Engineer: The target is an Spx/MgsR family transcriptional regulator from Zoogloeaceae. The site is an alanine-rich helical surface with an adjoining loop, and the binder is a nanobody, numbered sequentially rather than by an antibody scheme.

Target: MPTTIHGIRNCDTMKKTFAWFDGAGVAYQLHDYKKAGVDAATLARWCEKLGWEALVNKRGTTWRRLPPEQQAIADTAAAIALMQAQPSLIRRPVVEFADGGLVVGLDTEAFERHNRGRAQPPAGTPDTPR

Starting nanobody: QVQLVESGGGLVQVGGSLRLSCVVSGSIGSFYVMGWYRQAPGKRREMVADILAEDVTLYAGSVKGRFTISRDNAKKTSYLQMNNVKPEDTGVYYCRLVSLRVYWGQGTQVTVSS

Co-folded model of the target and the binder:
Amino acid sequence: MPTTIHGIRNCDTMKKTFAWFDGAGVAYQLHDYKKAGVDAATLARWCEKLGWEALVNKRGTTWRRLPPEQQAIADTAAAIALMQAQPSLIRRPVVEFADGGLVVGLDTEAFERHNRGRAQPPAGTPDTPR
Amino acid sequence: QVQLVESGGGLVQVGGSLRLSCVVSGSIGSFYVMGWYRQAPGKRREMVADILAEDVTLYAGSVKGRFTISRDNAKKTSYLQMNNVKPEDTGVYYCRLVSLRVYWGQGTQVTVSS
């Protein structure tokens, strides 16, 4: 399973994320929230690992425009419904590593930890000259 | 006006089965999650099961393998099939719908007798 980067393609944070992975030589696939949203099974799996609080983007105009009762997210099921209805409320990037590791946000230290945890044996690979 | 009406509660013997139904009336938005919650006397209301888009289901650990949530979108109805019931399953069971707003039914009592 290759690394998957989830988010919105034309966002500055996403562009920096792509640049990090490109520079590190780590292959990845892109899942663009604007084209496909995120299905309920994926959001449920992410919430199980991270809690829904780590996934909801509360910093944009979409959040600020929500009615107060929708801002008062009571539980995981309510959070998933909201994020499906409005994908812009899902934080970005969400990076899903091949080992099942899951990192929210541009966190290059976490990216490095998961890349090292998946690092190949040093034998014979030309990774040092890159 | 959105209303949720539970039915199917009652007395059931330990190890037995019971099926709860929740019918939604009124106009609801284009997406919604349905679920079942329960409350025993003196305890907090707890999640039992939720059914999400694409019929993705979530279960409390205490009911996994014994309870099954399902729904019929045409009838705007959710079901909770309760199998192999235990004394700790006793409580008031509430239907919940999450759409633009959160709606609760009035509850139906389930009593597991030994």

Analyst: Every structure and outcome here is computed by a prediction model, and none is measured. Each candidate is compared with the parent sequence, meaning the best design so far.

Engineer: The first candidate has leucine in place of Val33 and histidine in place of Leu100. In the parent, Val33 rests on target Ala81, and Leu100 makes a backbone hydrogen bond to target Gln70. What happens?

Analyst: Predicted affinity decreases sharply. The model cannot place the nanobody reliably, and either swap could be responsible.

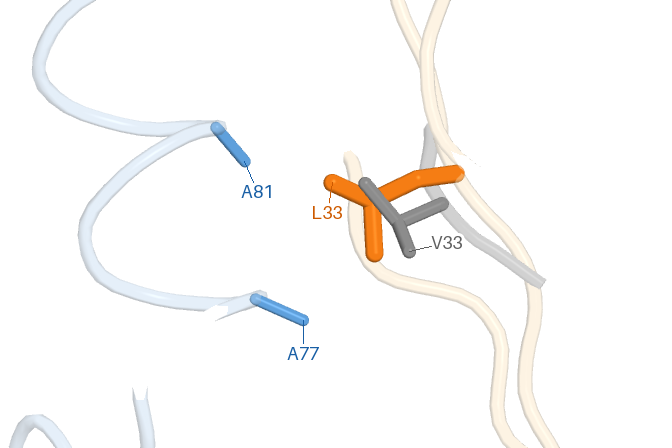
Leucine (orange) in place of Val33 (gray), with target Ala77 and Ala81 in blue. These views use one predicted model apiece and draw its polar contacts as dashes; the text counts only contacts that most of the models share.

Engineer: What about glycine in place of Leu58, a CDR2 residue that just grazes target Ala44 and Thr76?

Analyst: Predicted binding is far weaker, with no dependable pose. The leucine may support the nanobody's own binding surface, which glycine would leave more flexible.

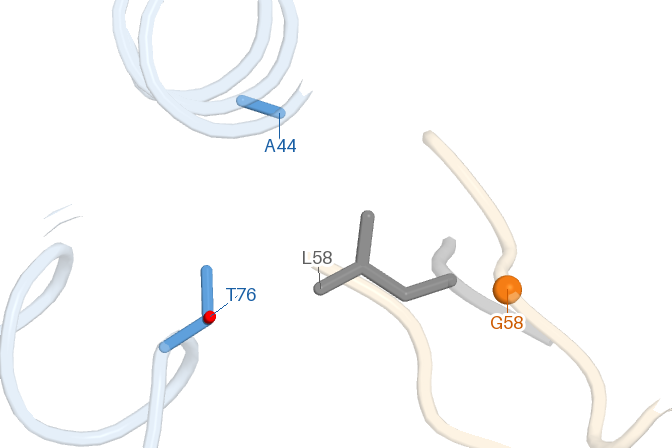
Glycine in place of Leu58, with target Ala44 and Thr76.

Engineer: Next come tyrosine in place of Phe31 in CDR1 and threonine in place of Leu52 in CDR2. Phe31 lies against target Ala81, and Leu52 against Ala40, Ala77 and Ile80.

Analyst: Predicted affinity increases, and this becomes the parent sequence. Tyr31 meets target Gln84 and Ala85, while Thr52 keeps only Ala40. Binder Glu54 and Leu100 gain packing against Ala40 and Gln70 respectively, and Val33 leaves Ala81. This candidate cannot separate the two swaps.

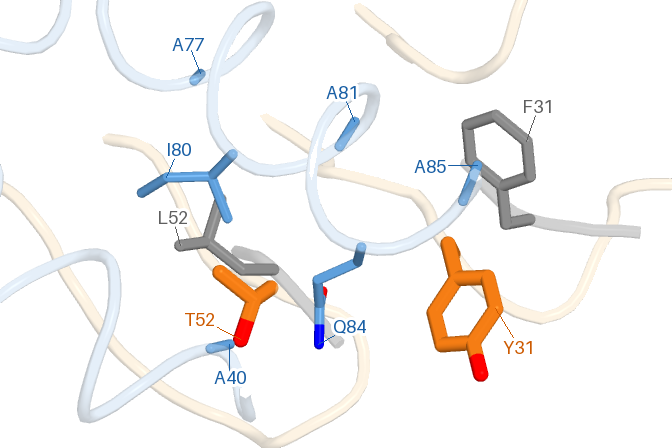
Threonine in place of Leu52 and tyrosine in place of Phe31, with target Ala40, Ala77, Ile80, Ala81, Gln84 and Ala85.

Engineer: And glycine in place of Leu100, the CDR3 residue now leaning on target Gln70?

Analyst: That candidate is much less likely to bind, by the model, and no convincing complex emerges. Lost packing or a looser CDR3 could explain it.

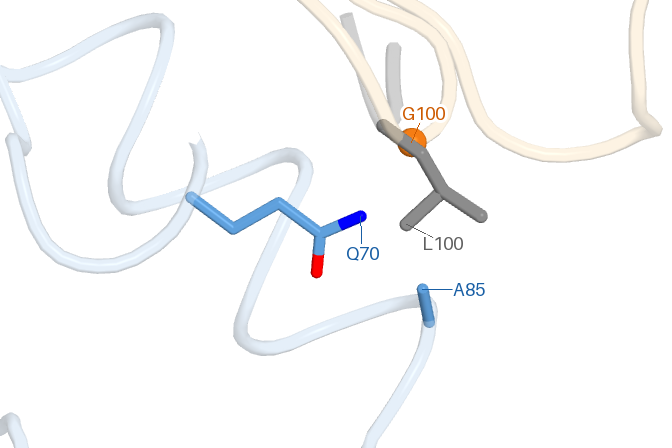
Glycine in place of Leu100, with target Gln70 and Ala85.

Engineer: How does arginine in place of Leu58 fare? The leucine brushes target Ala44, Thr76 and Ile80.

Analyst: It is predicted to diminish binding greatly, leaving the pose uncertain. A long, charged side chain probably suits this largely nonpolar patch poorly.

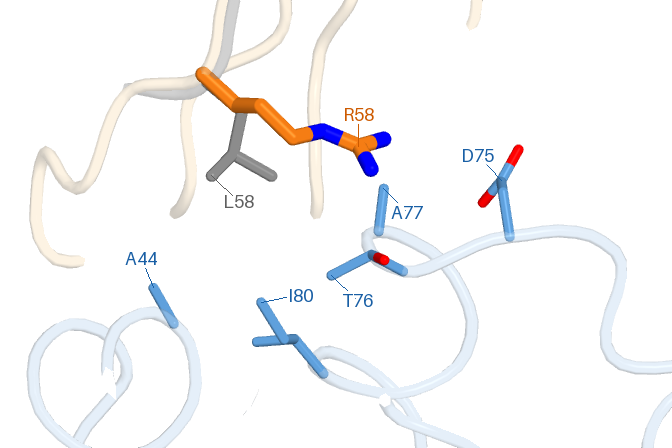
Arginine in place of Leu58, laid onto the parent's pose, with target Ala44, Asp75, Thr76, Ala77 and Ile80.

Engineer: Take serine in place of Ala53, a CDR2 residue with no consistent target contact.

Analyst: Predicted binding is weaker. Serine makes no lasting contact either, so the contacts do not explain the drop.

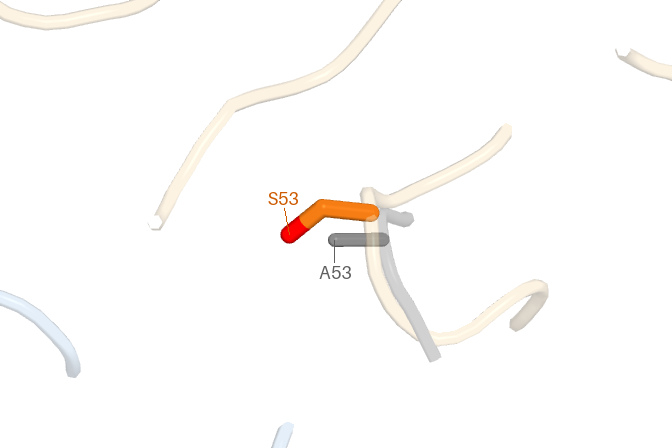
Serine in place of Ala53, with no target residue near enough to draw.

Engineer: What of isoleucine in place of Leu58, with its light touch on target Ala44, Thr76 and Ile80?

Analyst: Predicted affinity decreases steeply. Isoleucine grazes only Ala44, and binder Glu54 loses its packing on Ala40. Since glycine, arginine and even an isomer all do badly, leucine's particular shape seems to matter.

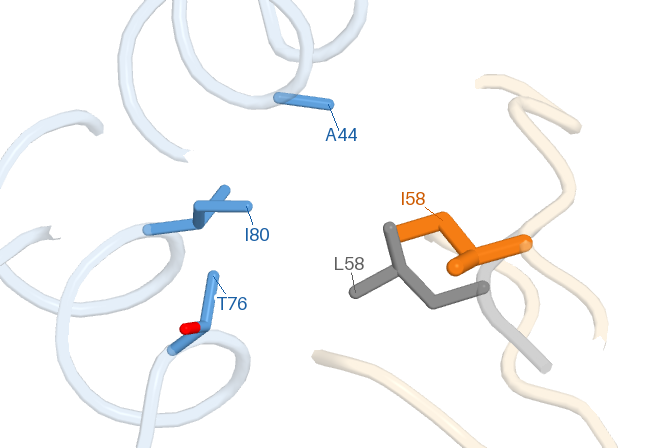
Isoleucine in place of Leu58, with target Ala44, Thr76 and Ile80.

Engineer: Suppose there is phenylalanine in place of Leu100, which sits against target Gln70.

Analyst: By the model, the nanobody is less likely to bind. The ring only skims target Glu69 and Gln70. Binder Arg101 picks up Glu69, but Glu54 loses Ala40. A rigid ring may fit here less snugly than leucine.

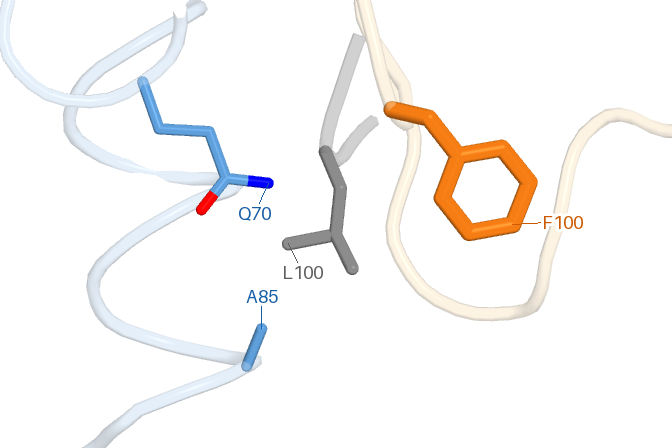
Phenylalanine in place of Leu100, with target Gln70 and Ala85.

Engineer: Another candidate pairs leucine in place of Thr52 with lysine in place of Ala53. Thr52 contacts target Ala40, while Ala53 has no steady partner.

Analyst: Together they are predicted to diminish binding. Leu52 regains target Ala77 and Ile80, and Lys53 reaches Gln84. Binder Tyr31 trades Ala85 for Ala81 and hydrogen-bonds to Gln84, while Val33 loses Ala77 and Glu54 loses Ala40. The losses may outweigh the gains, but neither swap can be singled out.

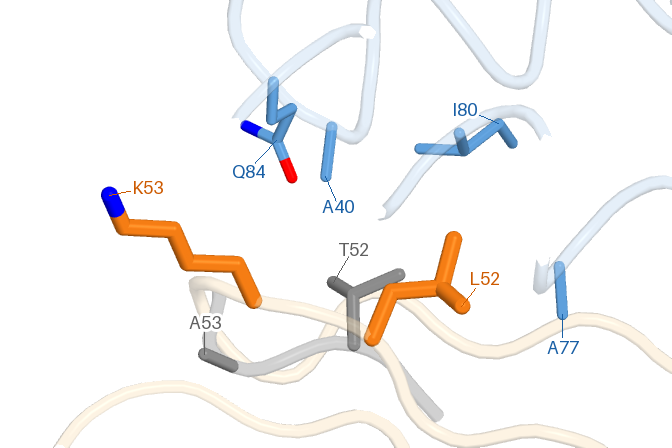
Leucine in place of Thr52 and lysine in place of Ala53, with target Ala40, Ala77, Ile80 and Gln84.

Engineer: And methionine alone in place of Thr52, at that contact with target Ala40?

Analyst: Predicted binding is much weaker, and the model settles on no trustworthy arrangement. The long side chain may crowd a spot where compact threonine fits.

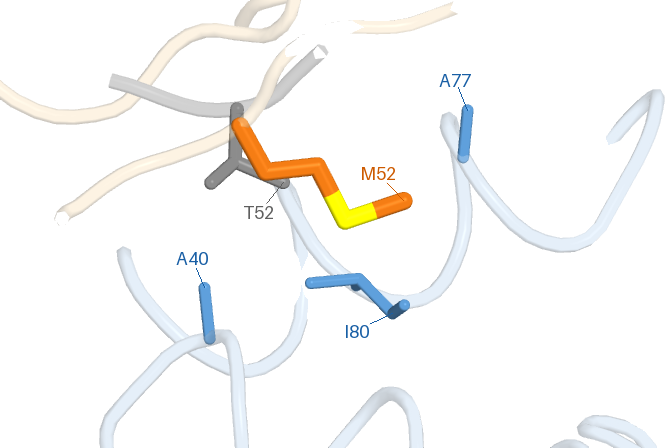
Methionine in place of Thr52, with target Ala40, Ala77 and Ile80.

Engineer: In CDR3, what does asparagine in place of Ser99 do? The serine only just reaches target Ala81.

Analyst: It is predicted to boost binding, so Asn99 joins the parent sequence. Asparagine touches Ala81 just as lightly, and the contacts leave the gain unexplained.

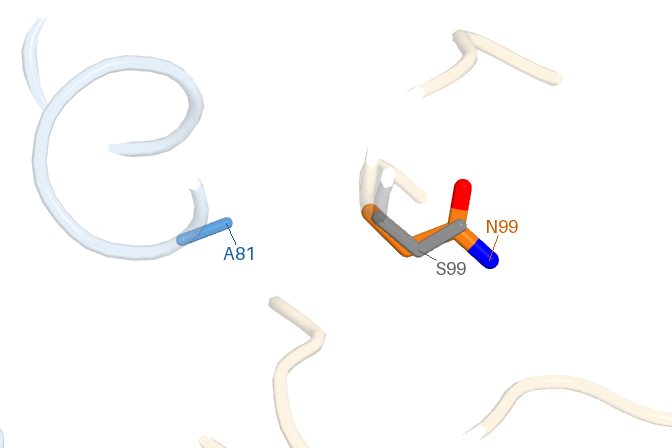
Asparagine in place of Ser99, with target Ala81.

Engineer: Then there is tyrosine in place of Val102, a CDR3 residue without a stable target contact.

Analyst: Predicted affinity increases, and the swap is carried forward. Tyr102 hydrogen-bonds to the backbone of target Ala72 and Ala74 and packs against Ala74 and Ala78. Tyrosine probably suits this spot because its ring covers the small alanines while its hydroxyl reaches exposed loop backbone.

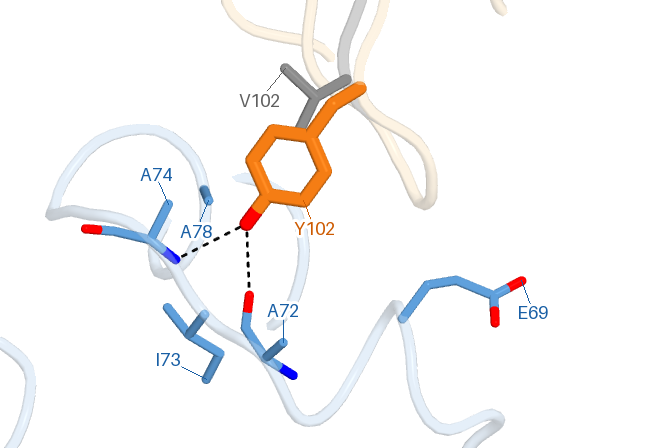
Tyrosine in place of Val102, with target Glu69, Ala72, Ile73, Ala74 and Ala78.

Engineer: How about tryptophan in place of Leu100, which now contacts target Gln70 and Leu82?

Analyst: Predicted affinity decreases. Tryptophan makes a backbone hydrogen bond to Gln70 and lies against target Gln70, Ala85 and Gln86, but gives up Leu82. As with phenylalanine, aromatic bulk seems a poorer fit.

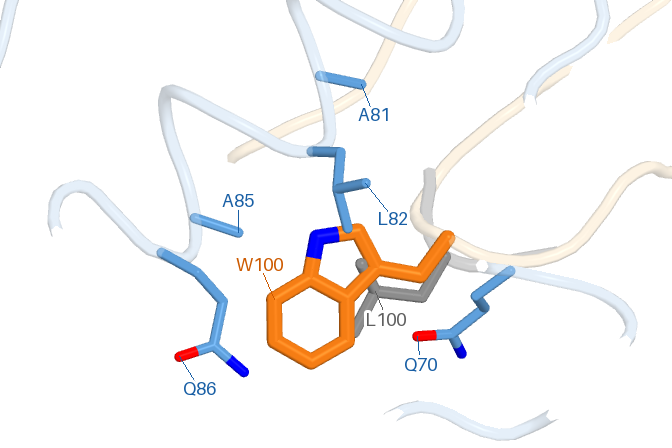
Tryptophan in place of Leu100, with target Gln70, Ala81, Leu82, Ala85 and Gln86.

Engineer: What follows from phenylalanine in place of Tyr31, whose ring rests on target Gln84 and Ala85?

Analyst: Predicted binding is about the same, and the parent sequence keeps tyrosine. Phenylalanine makes the same contacts, so the hydroxyl looks dispensable. That hints that Thr52 drives the earlier paired gain, though the surrounding sequence now differs.

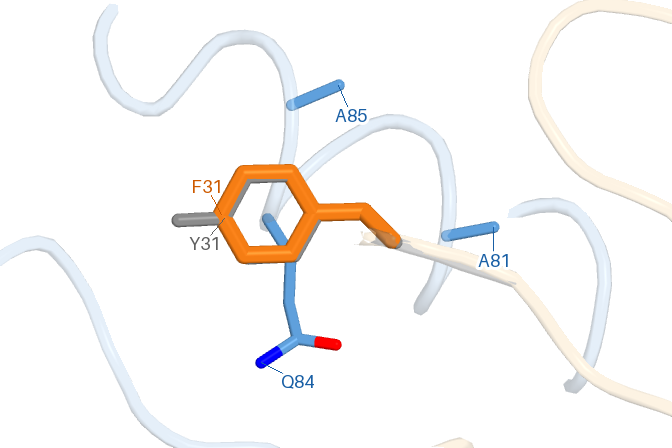
Phenylalanine in place of Tyr31, with target Ala81, Gln84 and Ala85.

Engineer: On this parent, what about glycine in place of Leu100, removing the side chain that meets target Gln70 and Leu82?

Analyst: Predicted affinity is essentially unchanged, and leucine stays. Glycine only brushes target Glu69 and Gln70, and binder Glu54 loses its hydrogen bond to the Ala40 backbone. The same swap is very costly before Asn99 and Tyr102 arrive, so they may now hold CDR3 well enough to compensate.

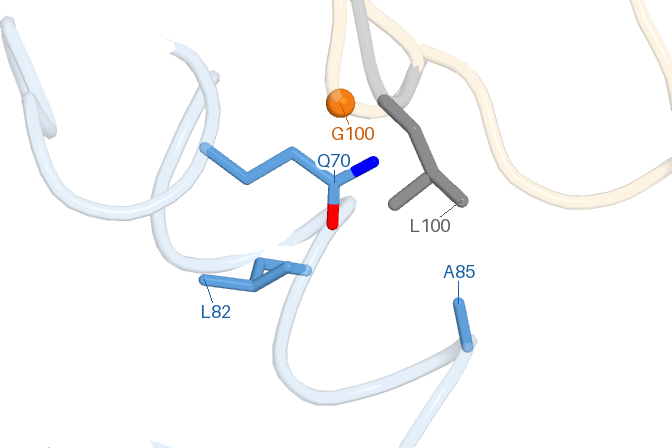
Glycine in place of Leu100, with target Gln70, Leu82 and Ala85.

Engineer: Consider arginine in place of Tyr32, a CDR1 residue in faint contact with target Ala81.

Analyst: The model makes this candidate far less likely to bind. Arginine packs against target Ala81 and Ala85, and binder Leu58, Leu100 and Arg101 gain contacts. However, Glu54 loses both its packing and its hydrogen bond at target Ala40, and Val98 loses Ala77. The nanobody may be shifting away from more valuable interactions.

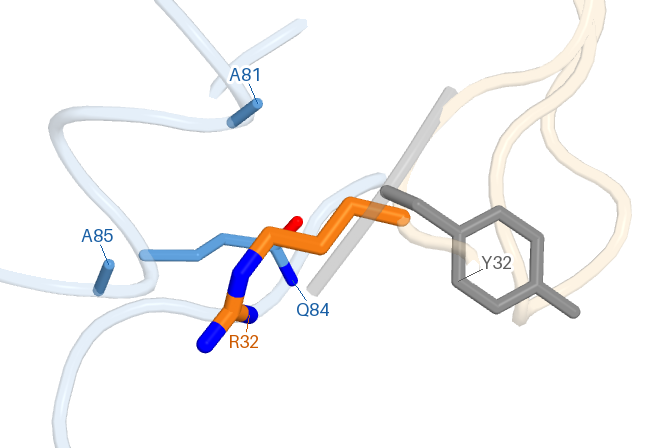
Arginine in place of Tyr32, with target Ala81, Gln84 and Ala85.

Engineer: What about phenylalanine in place of Glu54 with methionine in place of Tyr102? Glu54 rests on target Ala40 and hydrogen-bonds to its backbone and to Gln84. Tyr102 bonds to the Ala72 and Ala74 backbone and covers Ala74 and Ala78.

Analyst: Predicted binding is far weaker, with no reliable pose. Neither new side chain can reproduce those hydrogen bonds, which is a plausible cause, though each swap's share is unknown.

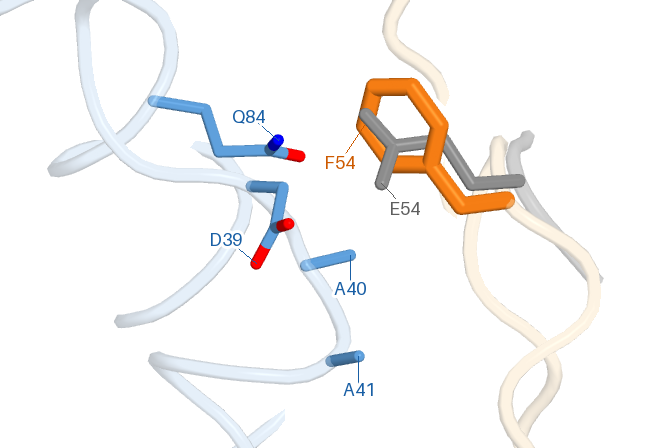
Phenylalanine in place of Glu54, laid onto the parent's pose, with target Asp39, Ala40, Ala41 and Gln84.

Engineer: And lysine in place of Arg96, the CDR3 residue forming a salt bridge with target Asp75?

Analyst: Predicted affinity decreases greatly. Lysine keeps the salt bridge, but binder Tyr102 loses its hydrogen bond to the Ala72 backbone. Charge alone seems insufficient, and arginine's broad, flat tip may help align the nanobody with this loop.

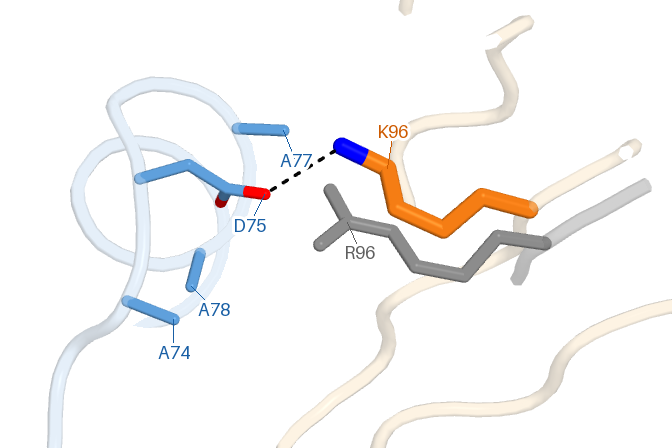
Lysine in place of Arg96, with target Ala74, Asp75, Ala77 and Ala78.

Engineer: Which design comes out best overall?

Analyst: The one carrying Tyr31, Thr52, Asn99 and Tyr102. Its predicted binding is far stronger than the starting nanobody's, and its interface is modelled with confidence.

Final nanobody: QVQLVESGGGLVQVGGSLRLSCVVSGSIGSYYVMGWYRQAPGKRREMVADITAEDVTLYAGSVKGRFTISRDNAKKTSYLQMNNVKPEDTGVYYCRLVNLRYYWGQGTQVTVSS

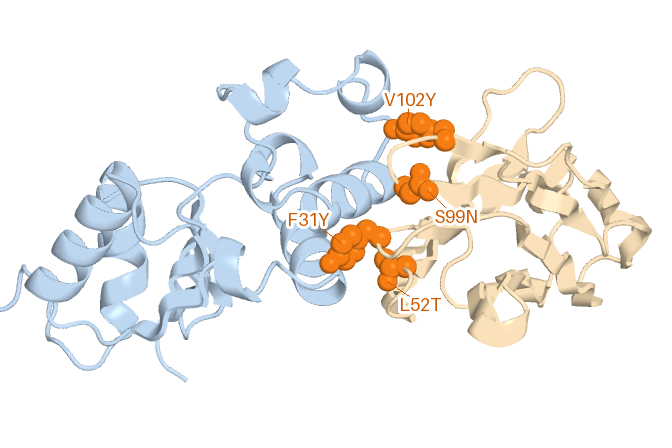
The whole final complex, with the target pale blue, the binder pale orange and side chains that differ from the start as orange spheres.

Engineer: So what does this target want from a binder?

Analyst: The predictions favor compact side chains against its alanines, supported by well-placed polar anchors. On the binder, Arg96 and framework Tyr37 engage target Asp75, Tyr102 reaches the loop backbone, and Glu54 links target Ala40 and Gln84. Binder Val33, Asp50 and Val98 cover target Ala77, while Thr52 and Val56 cover Ala40. Either tyrosine or phenylalanine serves at position 31, and leucine suits position 100, with glycine tolerated once Asn99 and Tyr102 are present.

They also favor keeping Tyr32, Ala53, Leu58 and Asn99, although these touch the target little if at all. The swaps to avoid, by the model, are bulky aromatics at 100, methionine at 52, arginine at 32 or 58, and removing the polar groups at 54 and 102 together. Even close substitutes, isoleucine at 58 and lysine at 96, carry a large predicted cost.